# Substitutions in a nanobody directed at a response regulator receiver protein

The target is a response regulator receiver protein from Rhizorhabdus wittichii, possibly a single domain of it.

Target sequence: MTADLTPSARILIVEDNVAVARSLEILLTYLGHRCAATASAEEAERLDHQLFDLALVDILLPGASGLALADRIAARRPGIGIILMTGSPAHLHHPVAGFRRVLLKPFRPRELEEAIAHALRQRRRVEERRLAPLR

Starting nanobody, numbered sequentially along the chain: QVQLVESGGGLVQAGGSLRLSCAASGRTSDIFLVGWFRQAPGKEREFVAVVLWIGGIADYAHSVKGRFTISRDNAKNTVYLQMNSLKPEDTAVYYCAVFEGVGFDPSEAYWGQGTQVTVSS

Every structure and outcome here is computed, and none has been measured.

## Trial 1: F32W and E100M

The nanobody's Phe32, in CDR1, rests against target Leu27 and Pro109, while Glu100 in CDR3 has no lasting contact. The pair is predicted to be very damaging and is discarded. No reliable complex emerges. Tryptophan may be too large for this hydrophobic patch, although Met100 could share responsibility.

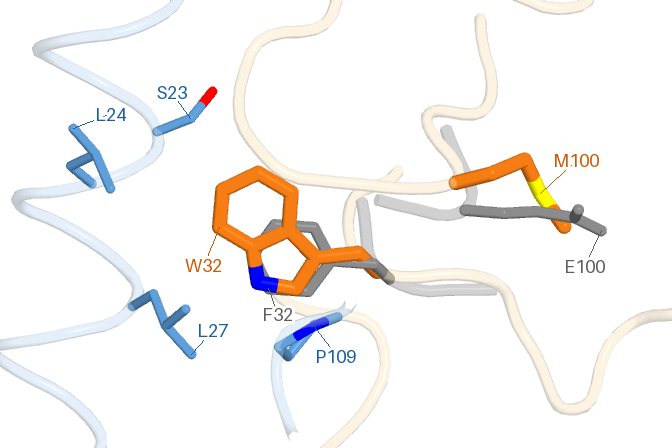
F32W and E100M with target Ser23, Leu24, Leu27 and Pro109, showing old side chains in gray, new ones in orange and target residues in blue. Here and below, any dashes link polar atoms that lie close in one sampled model; the text follows the consensus of the predictions, so the two can differ.

## Trial 2: L33M and V102I

Binder Leu33 touches target Ser23. Val102 lies against target Leu24, Phe107 and Pro109, and its backbone hydrogen-bonds to that of Phe107. The variant ranks far lower, leaving the starting sequence as the working design. Its placement is uncertain, but even one extra carbon at 102 could displace a closely fitted backbone.

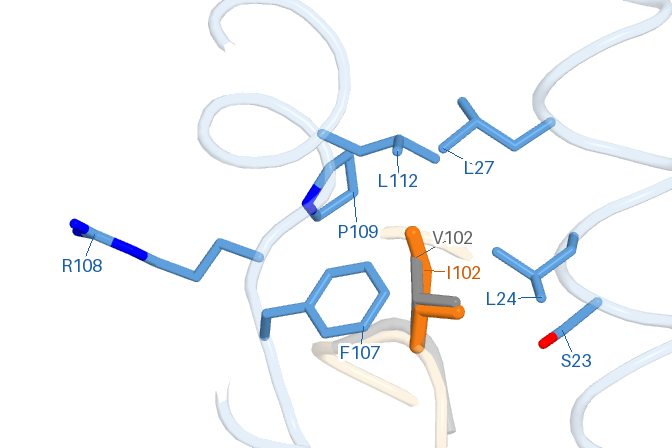
V102I near target Leu24, Leu27, Phe107 and Pro109.

## Trial 3: G101N and P106G

In CDR3, Gly101 grazes target Pro106 and Phe107, and the binder's own Pro106 has no steady partner. Predicted binding is improved, and this becomes the working design. Asn101 now lies against both target residues; binder Asp30 gains a salt bridge to target Arg108, and Leu33 reaches target Ile26. Asparagine probably supplies contact surface that glycine lacks, while removing proline may let the loop settle.

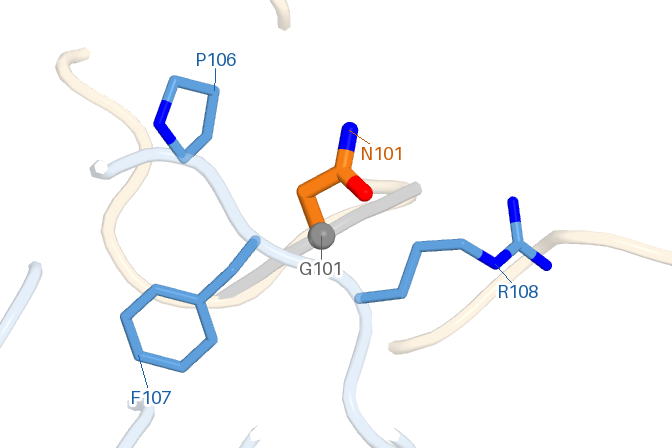
G101N beside target Pro106, Phe107 and Arg108.

## Trial 4: V102S and F104I

Binder Val102 pairs nonpolar contacts with its backbone bond to target Phe107, and Phe104 covers target Ala19 and Ser23. The variant underperforms severely in silico and is dropped. With no dependable structure, the cause is open, though serine would put a hydroxyl in hydrophobic surroundings.

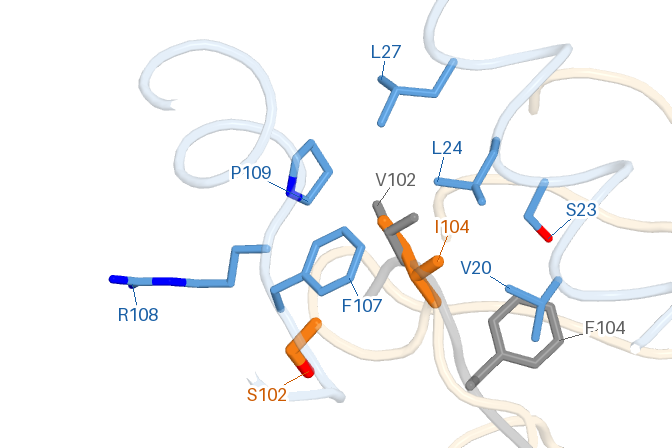
F104I and V102S with target Val20, Ser23, Leu24 and Phe107.

## Trial 5: D59N and F104L

Asp59 in CDR2 forms a salt bridge with target Arg22, while binder Phe104 still meets target Ala19 and Ser23. Predicted binding is sharply reduced, so neither substitution is kept. The nanobody finds no convincing position. Asparagine preserves aspartate's shape but removes its charge, a plausible cost that cannot be separated from the effect of Leu104.

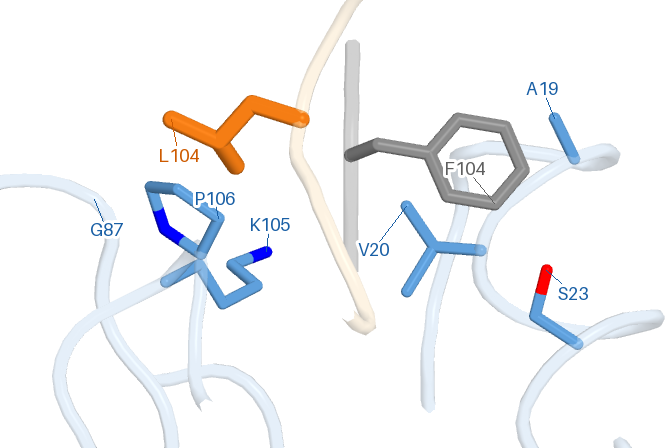
F104L near target Ala19, Val20, Ser23 and Lys105.

## Trial 6: F99A and E108F

In CDR3, Phe99 makes no persistent target contact, and Glu108 leans on target Pro106. This variant ranks far higher and takes over as the working design. Neither new residue touches the target steadily, and the binder's Val102 and Phe104 lose their contacts with target Pro109 and Ala19, respectively. The contacts do not explain the gain; a better-supported CDR3 conformation is one possibility.

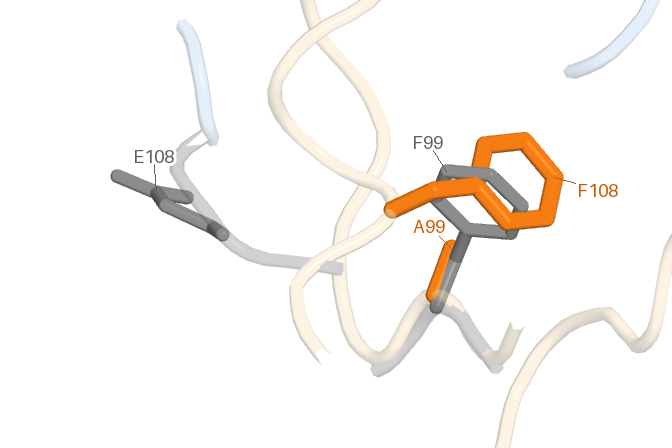
E108F and F99A, with the old binder laid onto the new pose and no target residue close enough to draw.

## Trial 7: D30F and V102A

Binder Asp30 now only brushes target Arg108. Val102 retains target Leu24 and Phe107, including the backbone bond. The pair is predicted to be highly damaging and is set aside. No trustworthy complex forms. Larger, polar and smaller replacements for Val102 have all accompanied steep falls, suggesting a close fit for valine, though none was tested alone.

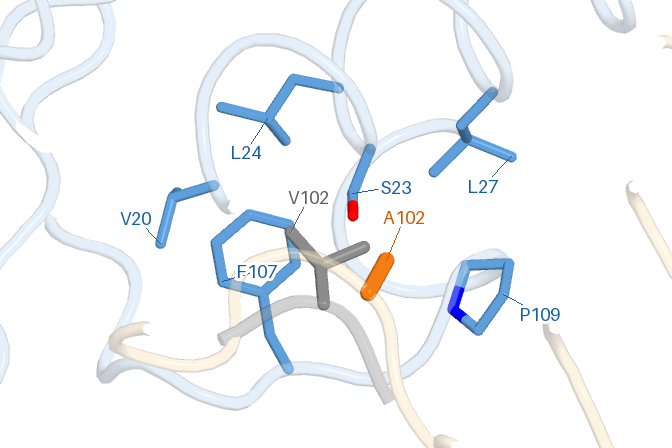
V102A among target Val20, Leu24, Leu27 and Phe107.

## Trial 8: G103R and F104V

Binder Gly103 skims target Val20, Lys105 and Pro106, and Phe104 now sits against target Gly87 and Lys105. The variant outperforms the working design in silico and replaces it. Arg103 makes the same slight contacts, Val104 keeps Lys105, and binder Asp105 gains a backbone hydrogen bond to target Asn17. A subtle repositioning of the loop may be responsible. Position 104 evidently can do without an aromatic ring.

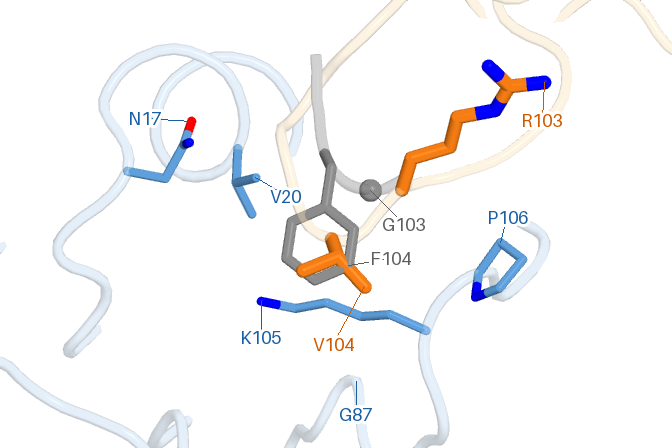
G103R and F104V near target Asn17, Val20, Gly87, Lys105 and Pro106.

## Trial 9: N101F and G106W

Binder Asn101 lies along target Pro106, Phe107 and Arg108, while Gly106 lightly meets target Asn17, Ala19 and Val20. The variant ranks much lower and is not retained. Its binding mode is unresolved. Either new ring could crowd a loop that already runs close to the target.

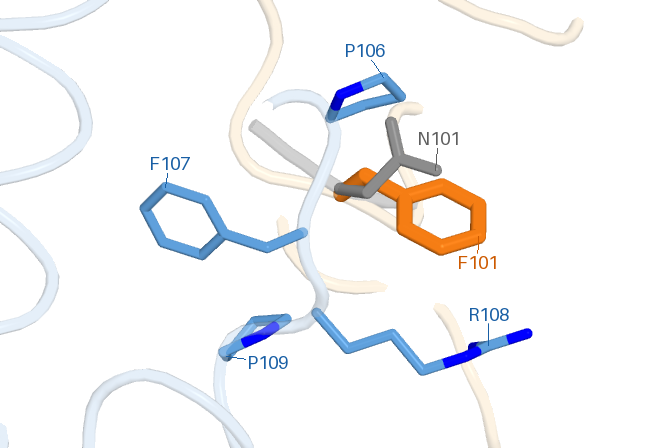
N101F beside target Pro106, Phe107, Arg108 and Pro109.

## Trial 10: I54L and G106L

Ile54 in CDR2 just reaches target Tyr30, and binder Gly106 borders target Asn17, Ala19 and Val20. Predicted binding is greatly reduced, and the working design stands. There is no reliable structure to inspect, but a second large residue at 106 accompanying a steep fall suggests limited room.

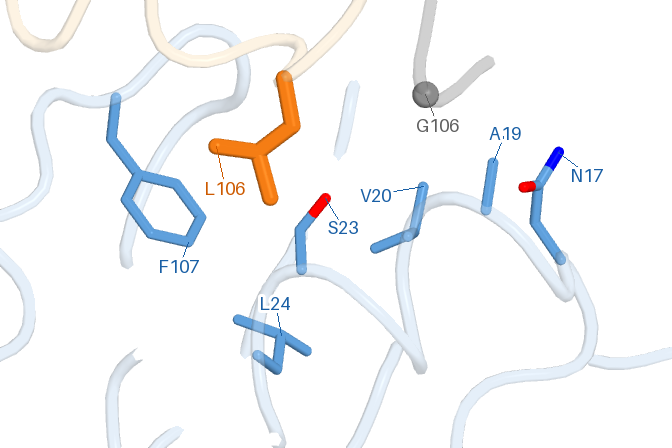
G106L, with the variant laid onto the earlier design's pose, near target Asn17, Ala19, Val20 and Ser23.

## Trial 11: F32Y and V50Q

Binder Phe32 contacts target Ser23, Leu27 and Pro109, and Val50 touches target Arg22. The modelled interaction gets weaker, so both original residues stay. Tyr32 preserves the ring's contacts and adds a hydrogen bond to the Ser23 backbone, Gln50 still meets Arg22, and binder Leu33 picks up target Ile26. The cost of shedding water from two new polar groups may outweigh the added bond.

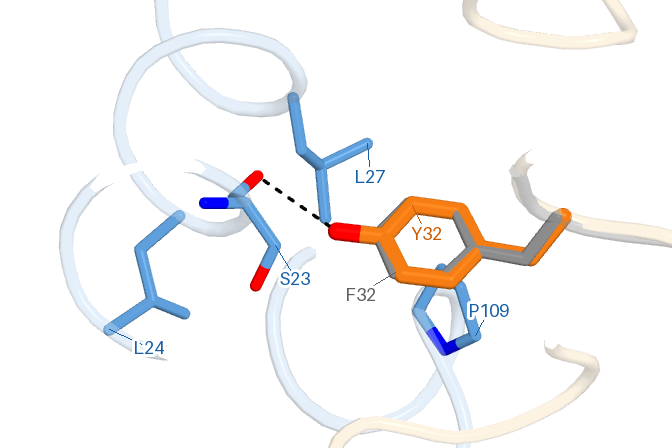
F32Y against target Ser23, Leu24, Leu27 and Pro109.

## Trial 12: V50I and I57Y

In CDR2, Val50 adjoins target Arg22, and Ile57 spans target Ile26, Thr29 and Tyr30. The variant underperforms in silico and is discarded. Tyr57 keeps the same partners, but Ile50 only grazes Arg22 and Ile26, and binder Asp59 loses Arg22, salt bridge included. Added bulk may push this charge pair apart.

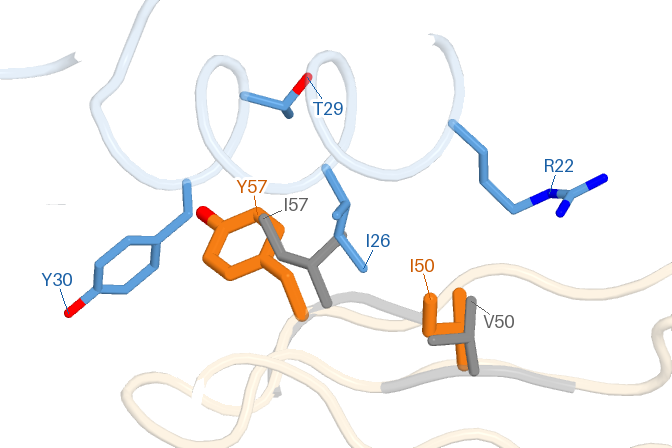
I57Y and V50I facing target Arg22, Ile26, Thr29 and Tyr30.

## Trial 13: I54L and I57V

Binder Ile54 sits at the edge of target Tyr30, while Ile57 covers target Ile26, Thr29 and Tyr30. Predicted binding is essentially unchanged, and the working design is kept. Leu54 meets Tyr30 more fully, Val57 retains its partners, and binder Leu33 and Val50 both reach Ile26. This surface seems to accept modest aliphatic exchanges, which points to G106L as the likelier liability in trial 10.

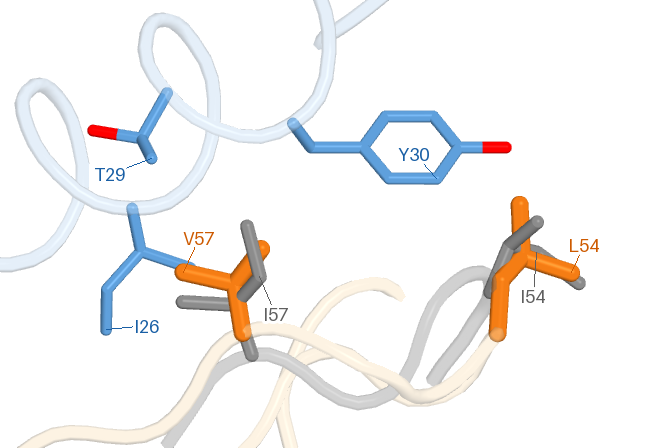
I57V and I54L over target Ile26, Thr29 and Tyr30.

## Trial 14: L52F and D59H

Binder Leu52 rests on target Ile26 and Tyr30, and Asp59 pairs with target Arg22. The modelled interaction becomes much weaker, and the pair is dropped. Phe52 adds target Leu27, but His59 trades the salt bridge for contact with Ile26. Binder Val50 and Ile54 gain contacts, whereas Phe32 loses target Ser23 and Leu27, and Ile57 loses Ile26. The larger ring may displace its neighbours, compounding the loss of charge.

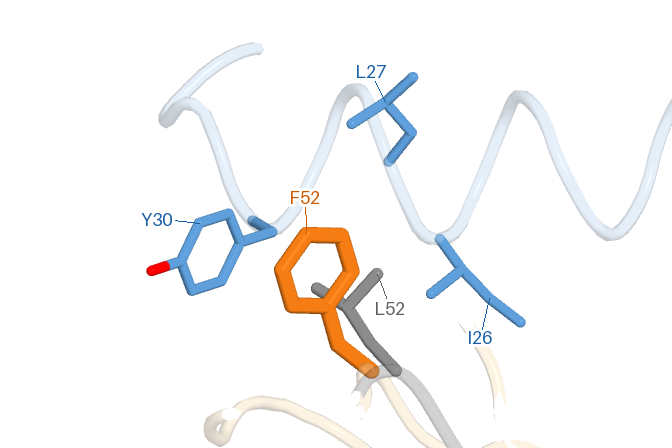
L52F against target Ile26, Leu27 and Tyr30.

## Trial 15: D105L and G106S

Binder Asp105 makes a backbone hydrogen bond to target Asn17, and Gly106 lightly touches Asn17, Ala19 and Val20. The variant ranks far lower and is not adopted. Its position on the target is uncertain. Losing a polar side chain at 105, or glycine's flexibility at 106, could reshape the loop.

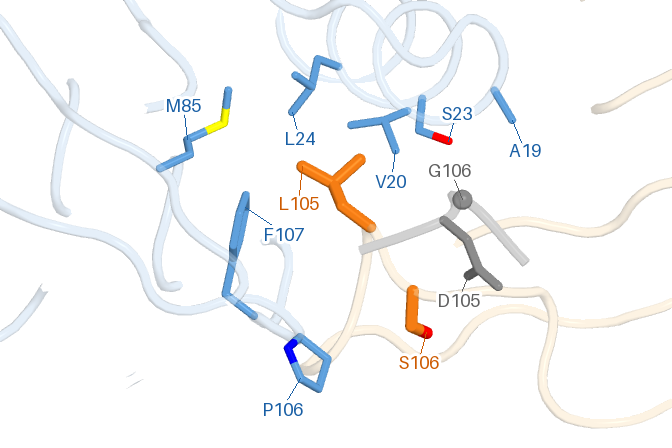
D105L and G106S, with the variant laid onto the earlier design's pose, near target Ala19, Val20, Ser23 and Phe107.

## Trial 16: I57R and R103G

Binder Ile57 contacts target Ile26, Thr29 and Tyr30, while Arg103 grazes target Val20, Lys105 and Pro106. The pair is predicted to be strongly damaging and is discarded. Arg57 loses Tyr30, and Gly103 keeps the slight contacts. Binder Val50, Val104 and Asp105 also lose their links to target Arg22, Lys105 and Asn17, respectively. A positive charge probably suits this largely nonpolar patch poorly, and restoring glycine may undo part of the gain from trial 8.

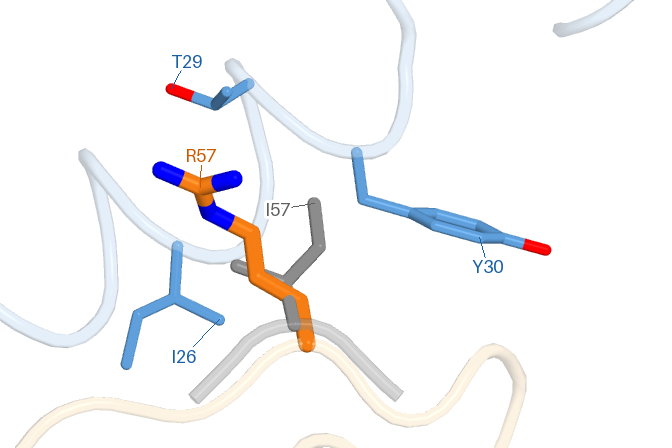
I57R over target Ile26, Thr29 and Tyr30.

## The final design

The best design is that of trial 8, carrying F99A, G101N, G103R, F104V, P106G and E108F, all in CDR3. It ranks far higher than the start, and its interface is predicted with confidence.

Final sequence: QVQLVESGGGLVQAGGSLRLSCAASGRTSDIFLVGWFRQAPGKEREFVAVVLWIGGIADYAHSVKGRFTISRDNAKNTVYLQMNSLKPEDTAVYYCAVAENVRVDGSFAYWGQGTQVTVSS

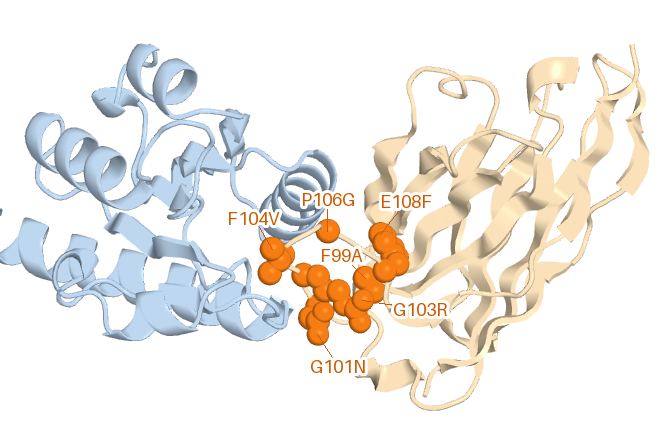
The final complex, with the target in pale blue, the binder in pale orange and side chains that differ from the start as orange spheres.

## What this target wants from a binder

The predictions favor nonpolar cover for the target's helical face. Binder Phe32 meets target Ser23, Leu27 and Pro109, assisted by Leu33 at Ser23. Leu52 and a compact aliphatic residue at 57, isoleucine or valine, cover target Ile26 and Tyr30. Target Arg22 calls for an acidic partner, binder Asp59, with Phe47 and Val50 alongside.

At the target's loops, the models prefer binder Asn101 along Pro106 to Arg108, Val102 paired backbone to backbone with Phe107, Val104 against Lys105, and Asp105 bonded to Asn17. Glycine is favored at binder position 106. Ala99 and Phe108 together bring a large predicted gain without steady target contact, and Arg103 is best kept with Val104.

Because substitutions came in pairs, individual effects remain inferences. The predictions nonetheless argue against replacing Val102, removing the charge at 59, adding bulk at 32, 50, 52 or 106, and placing a large or charged side chain at 57.